The target is hemerythrin from Hyphomicrobiales, a member of a family of helical, iron-binding proteins. Its site is a mostly helical surface where nonpolar side chains lie among charged and polar ones, with loops at the edges.

Target sequence: MGRQNLRLGSWAPLPAPTFIYNTDFSNNKGTEMALFEWDDSFSVGIDMVDKQHMILVRAINLLHMAVKANSSDKLLGEIFDTLADYTDVHFTYEEQLFEIYRYPDAEEHIAQHTALLEKVLHLKRQWEAGNAEIGREVLDFLVGWLHDHILGSDRAYTAYLQQRMKVA

Starting binder, a helical minibinder of 69 residues: SLPERNVKYIKELFERFKKEILKIGPEVSRRLLDLQEGIYNRFIASKGKDEKEYTILKNFFEYELKNSQ

Modelled complex:
């Protein structure tokens, strides 16, 4: 999302860069130990989507552990590649559901997928170029990114797709 | 000894974690599992003497196993 109020924390202007890097740590409260905390509130009620969301959660948590364990740049890169690949697979799956079941807001949702995937890939490229480090701020961004995608965009389609998939 | 007990415990957790994660989708999960194994092997090579790595791995596996039911 461009310049608007993000529900990740407090802020100032087109603060996408500043706000993201300046996420209120008390919200994440990683306290060095925080992993992505999955609970039933993240379910969108579609089994395959929930499984794909859990795979993304496991990849982010693995990256978090690898950072804490001082893993090599090679390993960190491979985990990041895995996260990016799984994100693409997951978005592709959802977009196929939108086509099959003619989800009315598909175009807006696909645009959000494109923007989110571009943000992940941009971060990966910046890290590969030596312009960014994978650390707490990157991990907080990835957690918040997935959290908001699941509870926002994916939850918006739940009732519509559940009804269509059960009838089909 | 404590290090030997810690190695035994982490090995047991890893085997349970491996079984649970492969249920999600063996091909996709294998890629994540292979990456996790790299960190696990470093701890095993330390013969359990790295208490920080023990705590990191223990917390990770226990958390992941709890969420897998």
């Amino acid at each position: 999302m461009g310049r608007q109020n993000l529900r990740l924390g407090s802020w100032a202007p087109l603060p996408a860069p500043t706000f993201i890097y300046n996420t209120d740590f008390s919200n994440n409260k990683g306290t060095e130990m925080a992993l992505f905390e999955w609970d039933d509130s993240f379910s969108v009620g579609i089994d395959m989507v929930d499984k794909q969301h859990m795979i993304l959660v496991r990849a982010i948590n693995l990256l978090h552990m690898a950072v804490k364990a001082n893993s090599s740049d090679k390993l960190l890169g491979e985990i990041f590649d895995t996260l990016a690949d799984y994100t693409d697979v997951h978005f592709t799956y959802e977009e196929q559901l939108f086509e099959i079941y003619r989800y009315p807001d598909a175009e807006e949702h696909i645009a959000q997928h494109t923007a989110l995937l571009e943000k992940v890939l941009h971060l990966k490229r910046q890290w590969e170029a030596g312009n960014a480090e994978i650390g707490r701020e990157v991990l907080d961004f990835l957690v918040g990114w997935l959290h908001d995608h699941i509870l926002g965009s994916d939850r918006a389609y739940t009732a519509y797709l559940q009804q269509r998939m059960k009838v089909a | 000894s404590l290090p030997e007990r810690n190695v035994k415990y982490i090995k047991e957790l890893f085997e349970r974690f491996k079984k649970e994660i492969l249920k999600i989708g063996p091909e996709v999960s294998r890629r994540l599992l292979d990456l996790q194994e790299g960190i696990y092997n470093r701890f095993i090579a330390s013969k359990g003497k790295d208490e920080k790595e023990y705590t990191i791995l223990k917390n990770f596996f226990e958390y992941e196993l709890k969420n897998s039911q």

Every structure and every verdict on binding here comes from computation, not experiment. Each design makes one mutation in the running best, initially the starting binder, and only improvements carry forward.

## Design 1: I39E

Q: Binder I39, on helix 2, rests against target M65, A66 and L75. How would I39E change the interaction with the target?

A: It is predicted to weaken it greatly. No reliable pose emerges, probably because a charged carboxylate is costly to bury among nonpolar side chains.

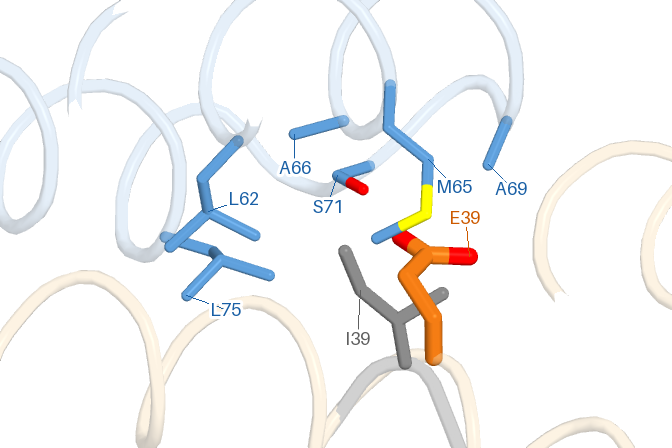
I39E overlaid on the earlier pose, with the old side chain gray, the new one orange and target residues, including M65, A66 and L75, blue. These views use one predicted model apiece and draw its polar contacts as dashes; the text goes by what most predictions agree on, which may be fewer bonds.

## Design 2: Q36H

Q: Binder Q36, on helix 2, touches target L62. Does Q36H reduce the binder's affinity?

A: No, predicted affinity seems steady, so Q36 stays. Histidine still meets L62, but the pose shifts. Binder I21 gains target I55 and binder V28 gains target M48 and K51, while binder R31 loses contacts with target T82 and D85. These changes may cancel out.

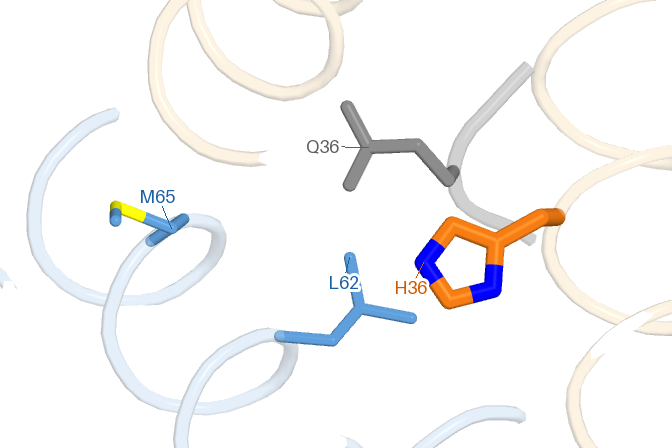
Q36H beside target L62 and M65.

## Design 3: I39F

Q: I39F puts an aromatic ring where isoleucine meets target M65, A66 and L75. Should this count as a downgrade from the running best?

A: Yes, a predicted downgrade, with an uncertain pose. Phenylalanine is also nonpolar, which suggests that size and shape matter here too.

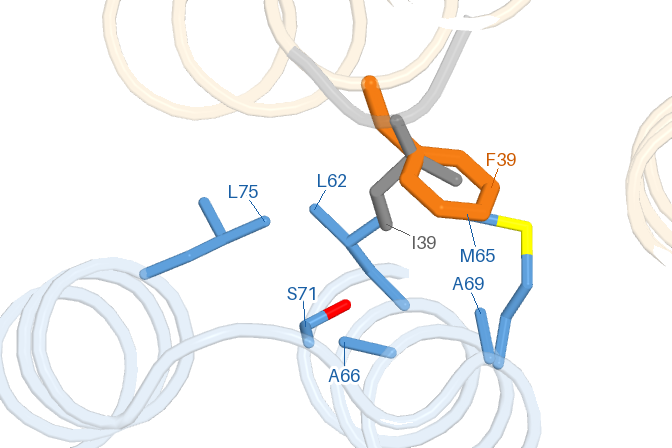
I39F near target M65, A66 and L75.

## Design 4: L35F

Q: Binder L35, on helix 2, lies against target L75, E78 and I79. Up, down, or flat: binding after L35F?

A: Down, by prediction. The binder cannot be placed with confidence. A broad, rigid ring may fit against this target helix less well than leucine does.

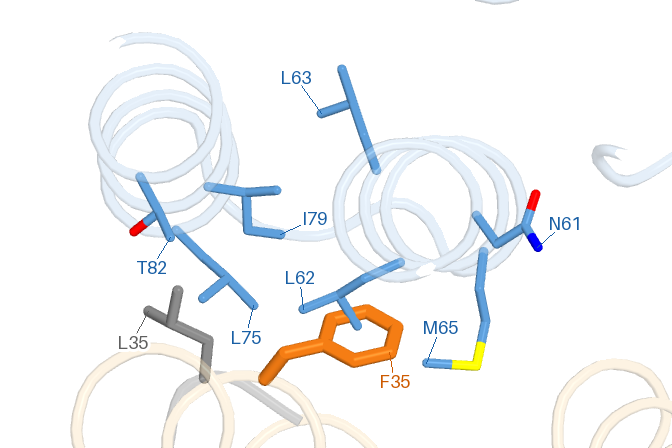
L35F overlaid on the earlier pose, near target L62, L75, I79 and T82.

## Design 5: R42L

Q: Binder R42, on helix 2, hydrogen-bonds to the backbone of target A69. How would R42L change the interaction?

A: It is expected to weaken it. The new contacts are uncertain, but leucine lacks arginine's reach, charge and hydrogen-bond donors, any of which could matter.

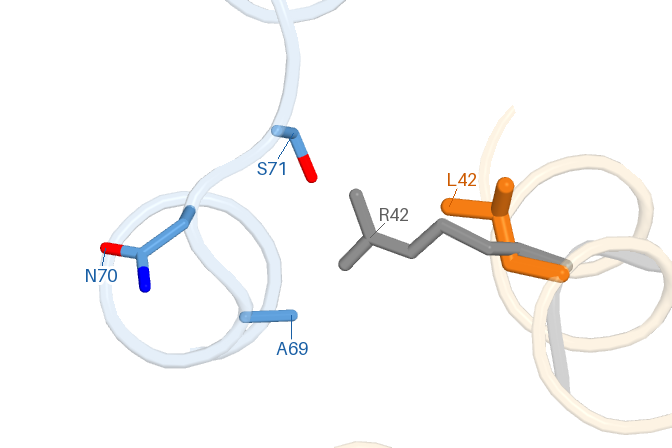
R42L overlaid on the earlier pose, near target A69, N70 and S71.

## Design 6: I39Y

Q: I39Y brings a ring and a hydroxyl to the position touching target M65, A66 and L75. Does it reduce affinity?

A: Yes, computed affinity seems to decrease, and no dependable pose results. As with phenylalanine, the ring may be too bulky, although both fare better than glutamate.

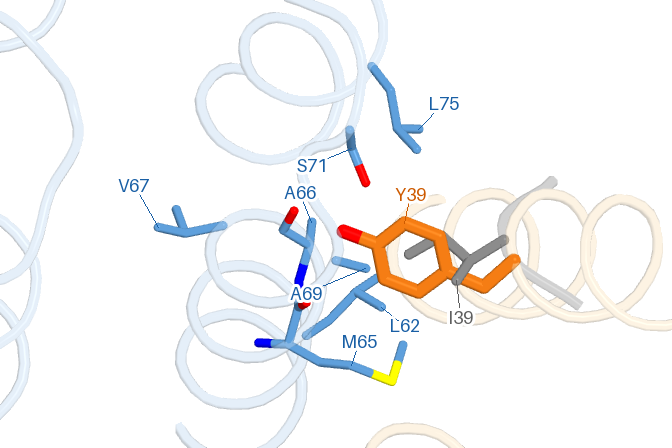
I39Y overlaid on the earlier pose, near target M65, A66 and L75.

## Design 7: R31A

Q: Binder R31, on helix 2, lies against target T82 and D85, with a hydrogen bond to the former and a salt bridge to the latter. Is R31A a downgrade from the running best?

A: No, it is a large predicted upgrade and becomes the running best. Alanine only grazes target T82 and Y86, and the pose shifts. Binder I21 and L32 gain target I55, and binder I24 gains target M54. Binder L32, L35 and I39 lose target A59, L75 and M65, respectively.

Removing the long arginine may let the helices settle more favorably. Its polar contacts may also have been worth little, since surface salt bridges compete with water.

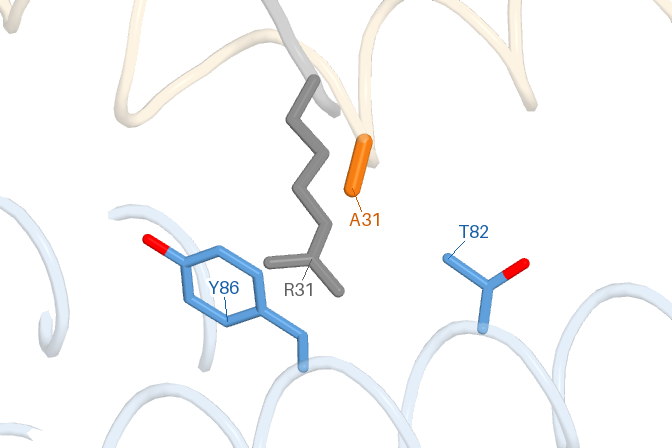
R31A near target T82 and Y86, with the old binder overlaid on the new pose.

## Design 8: E64F

Q: In the running best, now carrying R31A, binder E64 on helix 3 forms a salt bridge with target R58 and a hydrogen bond with target N61. Up, down, or flat: binding after E64F?

A: Far down in the prediction, with no trustworthy pose. The likely reason is that phenylalanine's side chain can make neither polar interaction.

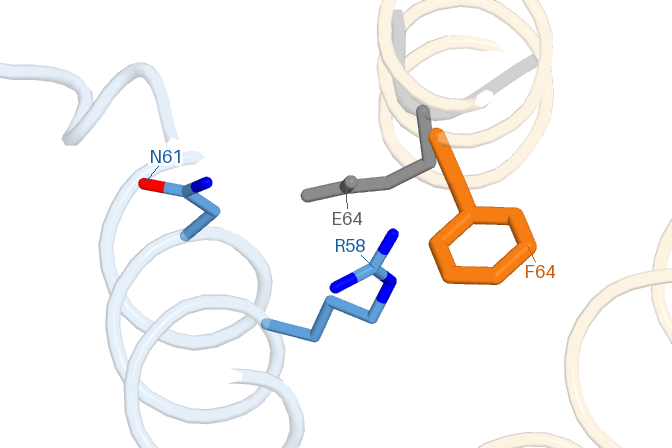
E64F overlaid on the earlier pose, near target R58 and N61.

## Design 9: I56Y

Q: Binder I56, on helix 3, sits against target M65, A66 and A69. How would I56Y change the interaction?

A: It is predicted to weaken it sharply, and the pose is unresolved. The target's small alanines allow a close approach, which a large tyrosine could obstruct.

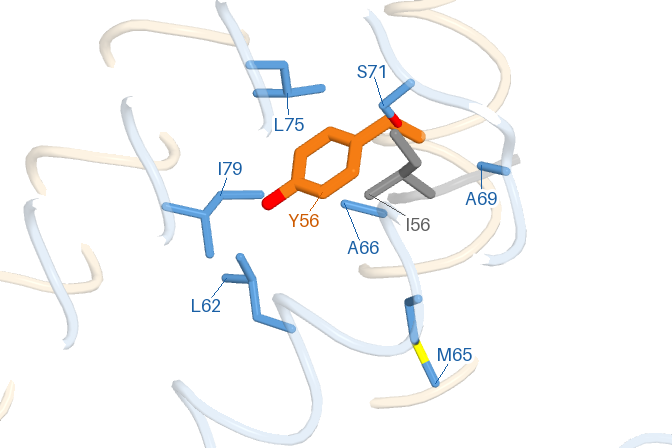
I56Y near target M65, A66 and A69.

## Design 10: I21L

Q: Binder I21, on helix 1, contacts target I55 and R58. Does I21L reduce affinity?

A: No, modelled affinity seems steady, and I21 is kept. Leucine only brushes the same residues, so close packing at this position may contribute little.

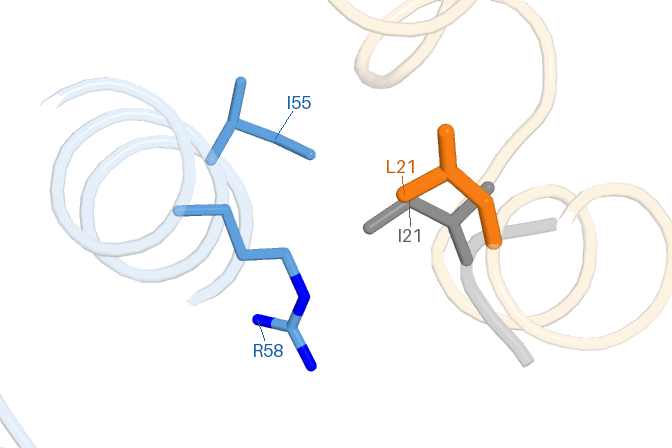
I21L beside target I55 and R58.

## Design 11: F60Q

Q: Binder F60, on helix 3, spans target R58, N61, L62 and M65. Should F60Q be considered a downgrade?

A: Yes, a large predicted downgrade. Glutamine still touches target L62 and adds a hydrogen bond to the backbone of target R58. That bond apparently cannot replace the ring's broad nonpolar surface.

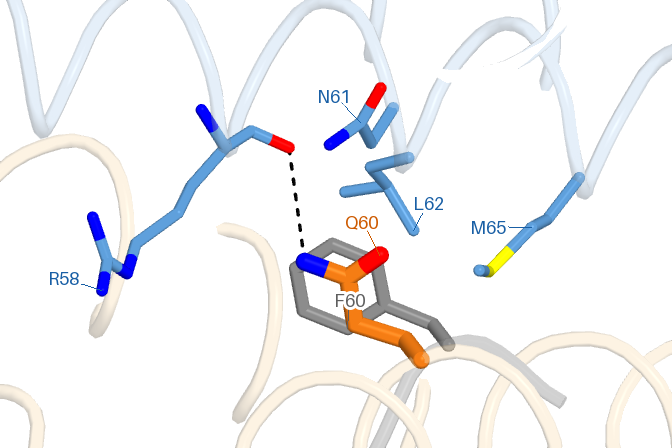
F60Q among target R58, N61, L62 and M65.

## Design 12: V28M

Q: Binder V28, on helix 2, nestles among target M48, K51, Q52 and I55, and its backbone hydrogen-bonds to target Y86. Up, down, or flat: binding after V28M?

A: Steeply down, as computed, with no clear placement of the binder. Methionine is nonpolar but may be too long for a space that suits valine.

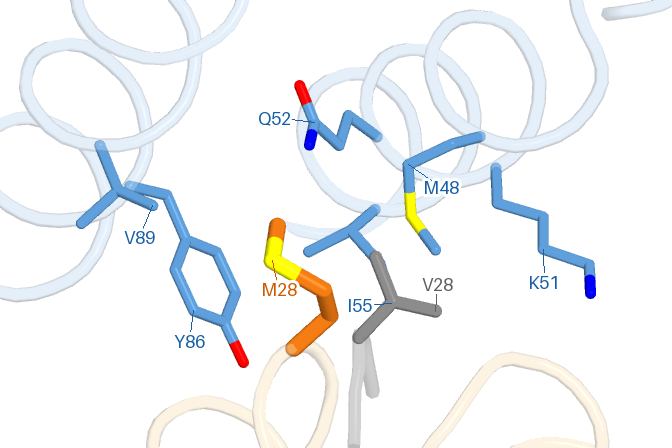
V28M among target M48, K51, Q52, I55 and Y86.

## Design 13: Y63D

Q: Binder Y63, on helix 3, leans on the target's loop residue L35 and helical residue M65. How would Y63D change the interaction?

A: It is expected to weaken it severely. The pose is uncertain, but a short, charged aspartate is probably a poor substitute for a ring covering nonpolar side chains.

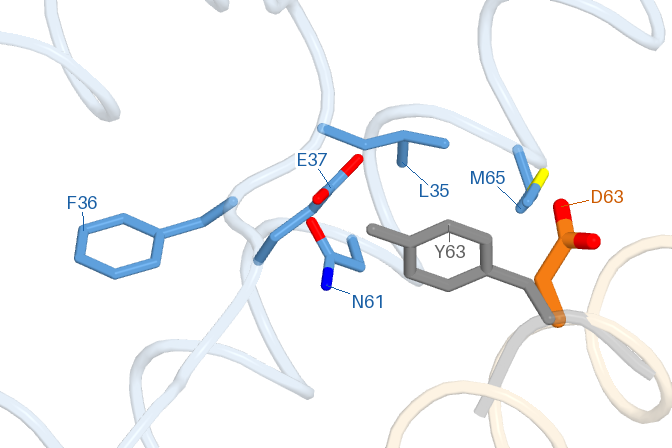
Y63D overlaid on the earlier pose, near target L35, E37 and M65.

## Design 14: V28D

Q: V28D places a carboxylate where valine meets target M48, K51, Q52 and I55. Does it reduce affinity?

A: Yes, predicted affinity seems to fall greatly. Aspartate hydrogen-bonds to target Q52 and Y86 and rests on Y86, but valine's packing is gone, and binder I24 loses target M54. Together with V28M, this suggests that the position needs to be both compact and nonpolar.

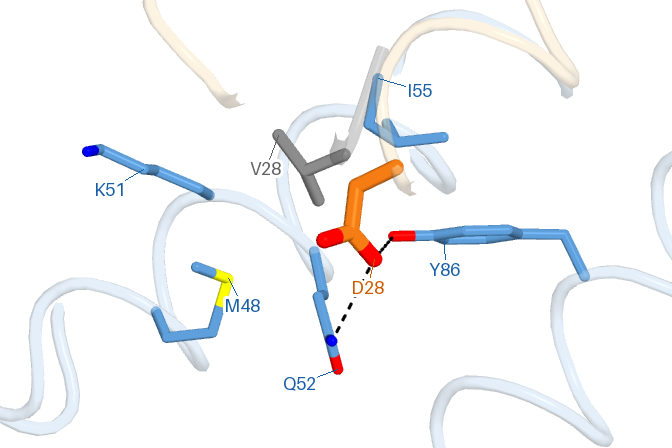
V28D near target Q52, I55 and Y86.

## Design 15: E64H

Q: E64H replaces the glutamate that pairs with target R58 and hydrogen-bonds to target N61. Is this a downgrade from the running best?

A: Yes, a large predicted downgrade, without a reliable pose. Histidine can form hydrogen bonds but, like phenylalanine, has no negative charge, which points to the salt bridge as important.

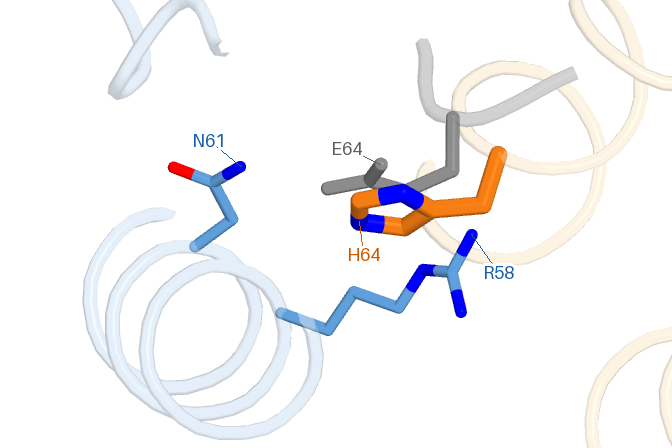
E64H beside target R58 and N61.

## Design 16: R42E

Q: In the current pose, binder R42 forms a salt bridge with target E78 and lies near the like-charged target K74. Up, down, or flat: binding after R42E?

A: Far down, by prediction, and the new contacts cannot be assigned. Glutamate could in principle pair with K74, but repulsion from E78 may outweigh that. Neither replacement tried here matches arginine.

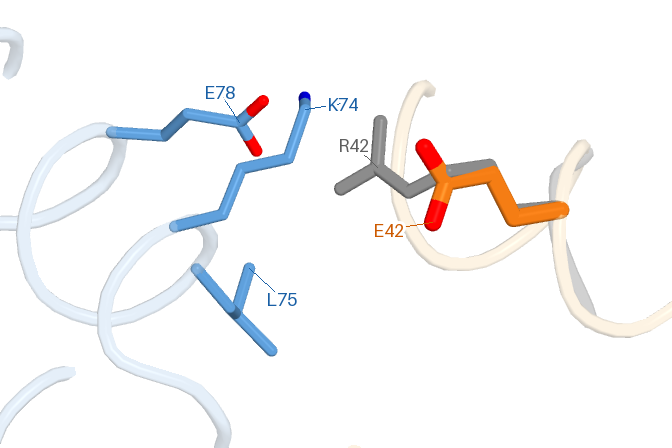
R42E overlaid on the earlier pose, near target K74, L75 and E78.

## Design 17: Q36W

Q: Binder Q36 still rests against target L62. How would Q36W change the interaction?

A: It is predicted to weaken it greatly. Tryptophan keeps the L62 contact and binder L32 regains target A59, while binder K52 loses its packing against target N70. These modest changes do not explain so large a drop, though tryptophan's bulk may play a part.

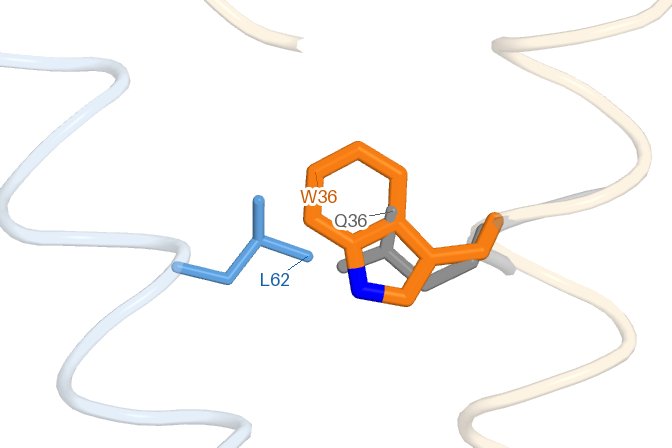
Q36W beside target L62.

## Design 18: G38R

Q: Binder G38, on helix 2, makes no consistent contact with the target. Does G38R reduce affinity?

A: No, predicted affinity seems to increase, and G38R joins R31A in the running best. Arginine makes only light contact with target E78 and T82, while binder I21, I24 and Q36 lose packing against target R58, M54 and L62, respectively.

The contacts alone do not explain the gain. A positive charge near target E78 may help, and replacing a flexible glycine may steady the helix.

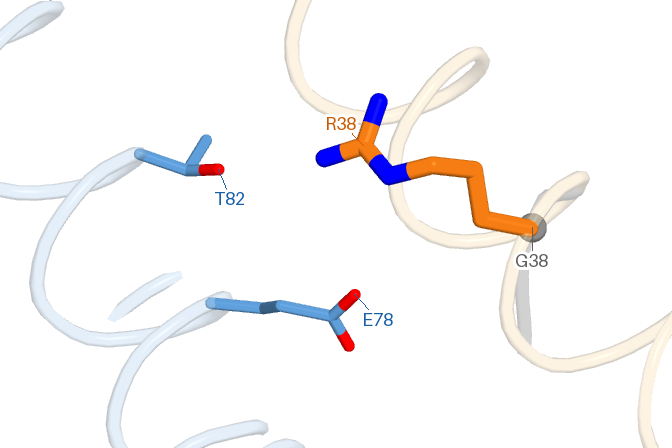
G38R near target E78 and T82.

## Design 19: Q36V

Q: Binder Q36 now only skims target L62. Should Q36V be considered a downgrade from the running best?

A: No, it is a predicted upgrade and is carried forward. Valine also just skims L62, and the differences appear elsewhere. Binder I24, L32 and N59 gain target M54, A59 and M65, respectively, while binder F60 loses target R58 and M65.

A smaller side chain may let its neighbors settle better. That fits the neutral result for histidine and the large loss for tryptophan, although both are tested in earlier backgrounds.

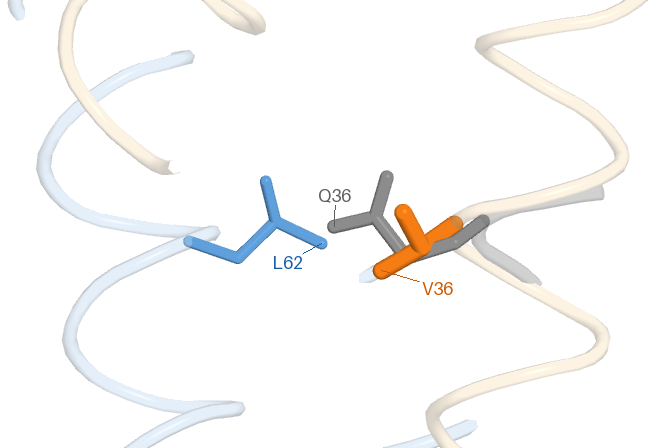
Q36V beside target L62.

## The overall best

Design 19 combines R31A, Q36V and G38R. It has a confidently modelled interface and is predicted to bind far better than the starting binder.

Final sequence: SLPERNVKYIKELFERFKKEILKIGPEVSRALLDLVERIYNRFIASKGKDEKEYTILKNFFEYELKNSQ

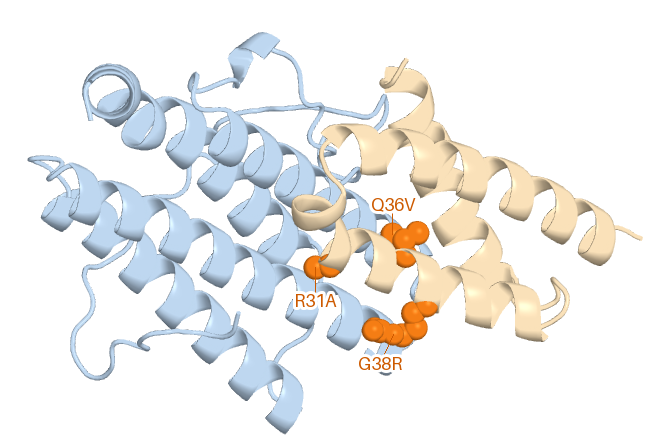
The final complex, with the target pale blue, the binder pale orange and the side chains from R31A, Q36V and G38R as orange spheres.

## What this target wants

The predictions favor a closely fitted nonpolar interface. Binder V28 suits the space by target M48, K51 and Q52, binder L35 and I39 cover the region around target L75 and I79, and binder I56 meets target M65, A66 and A69. These positions favor branched aliphatic side chains over the longer or aromatic ones tried. Rings are favored at binder F60 and Y63, against target L62 and M65, respectively.

Charge is favored where it has a suitable partner, with binder E64 facing target R58 and binder R42, perhaps joined by R38, facing target E78. Small residues are preferred at binder positions 31 and 36, even at the cost of a salt bridge at 31.

The predictions argue against crowding the aliphatic positions, putting tryptophan at binder position 36, removing the charge at 42 or 64, and trading nonpolar packing for polar groups at 28, 39, 60 or 63.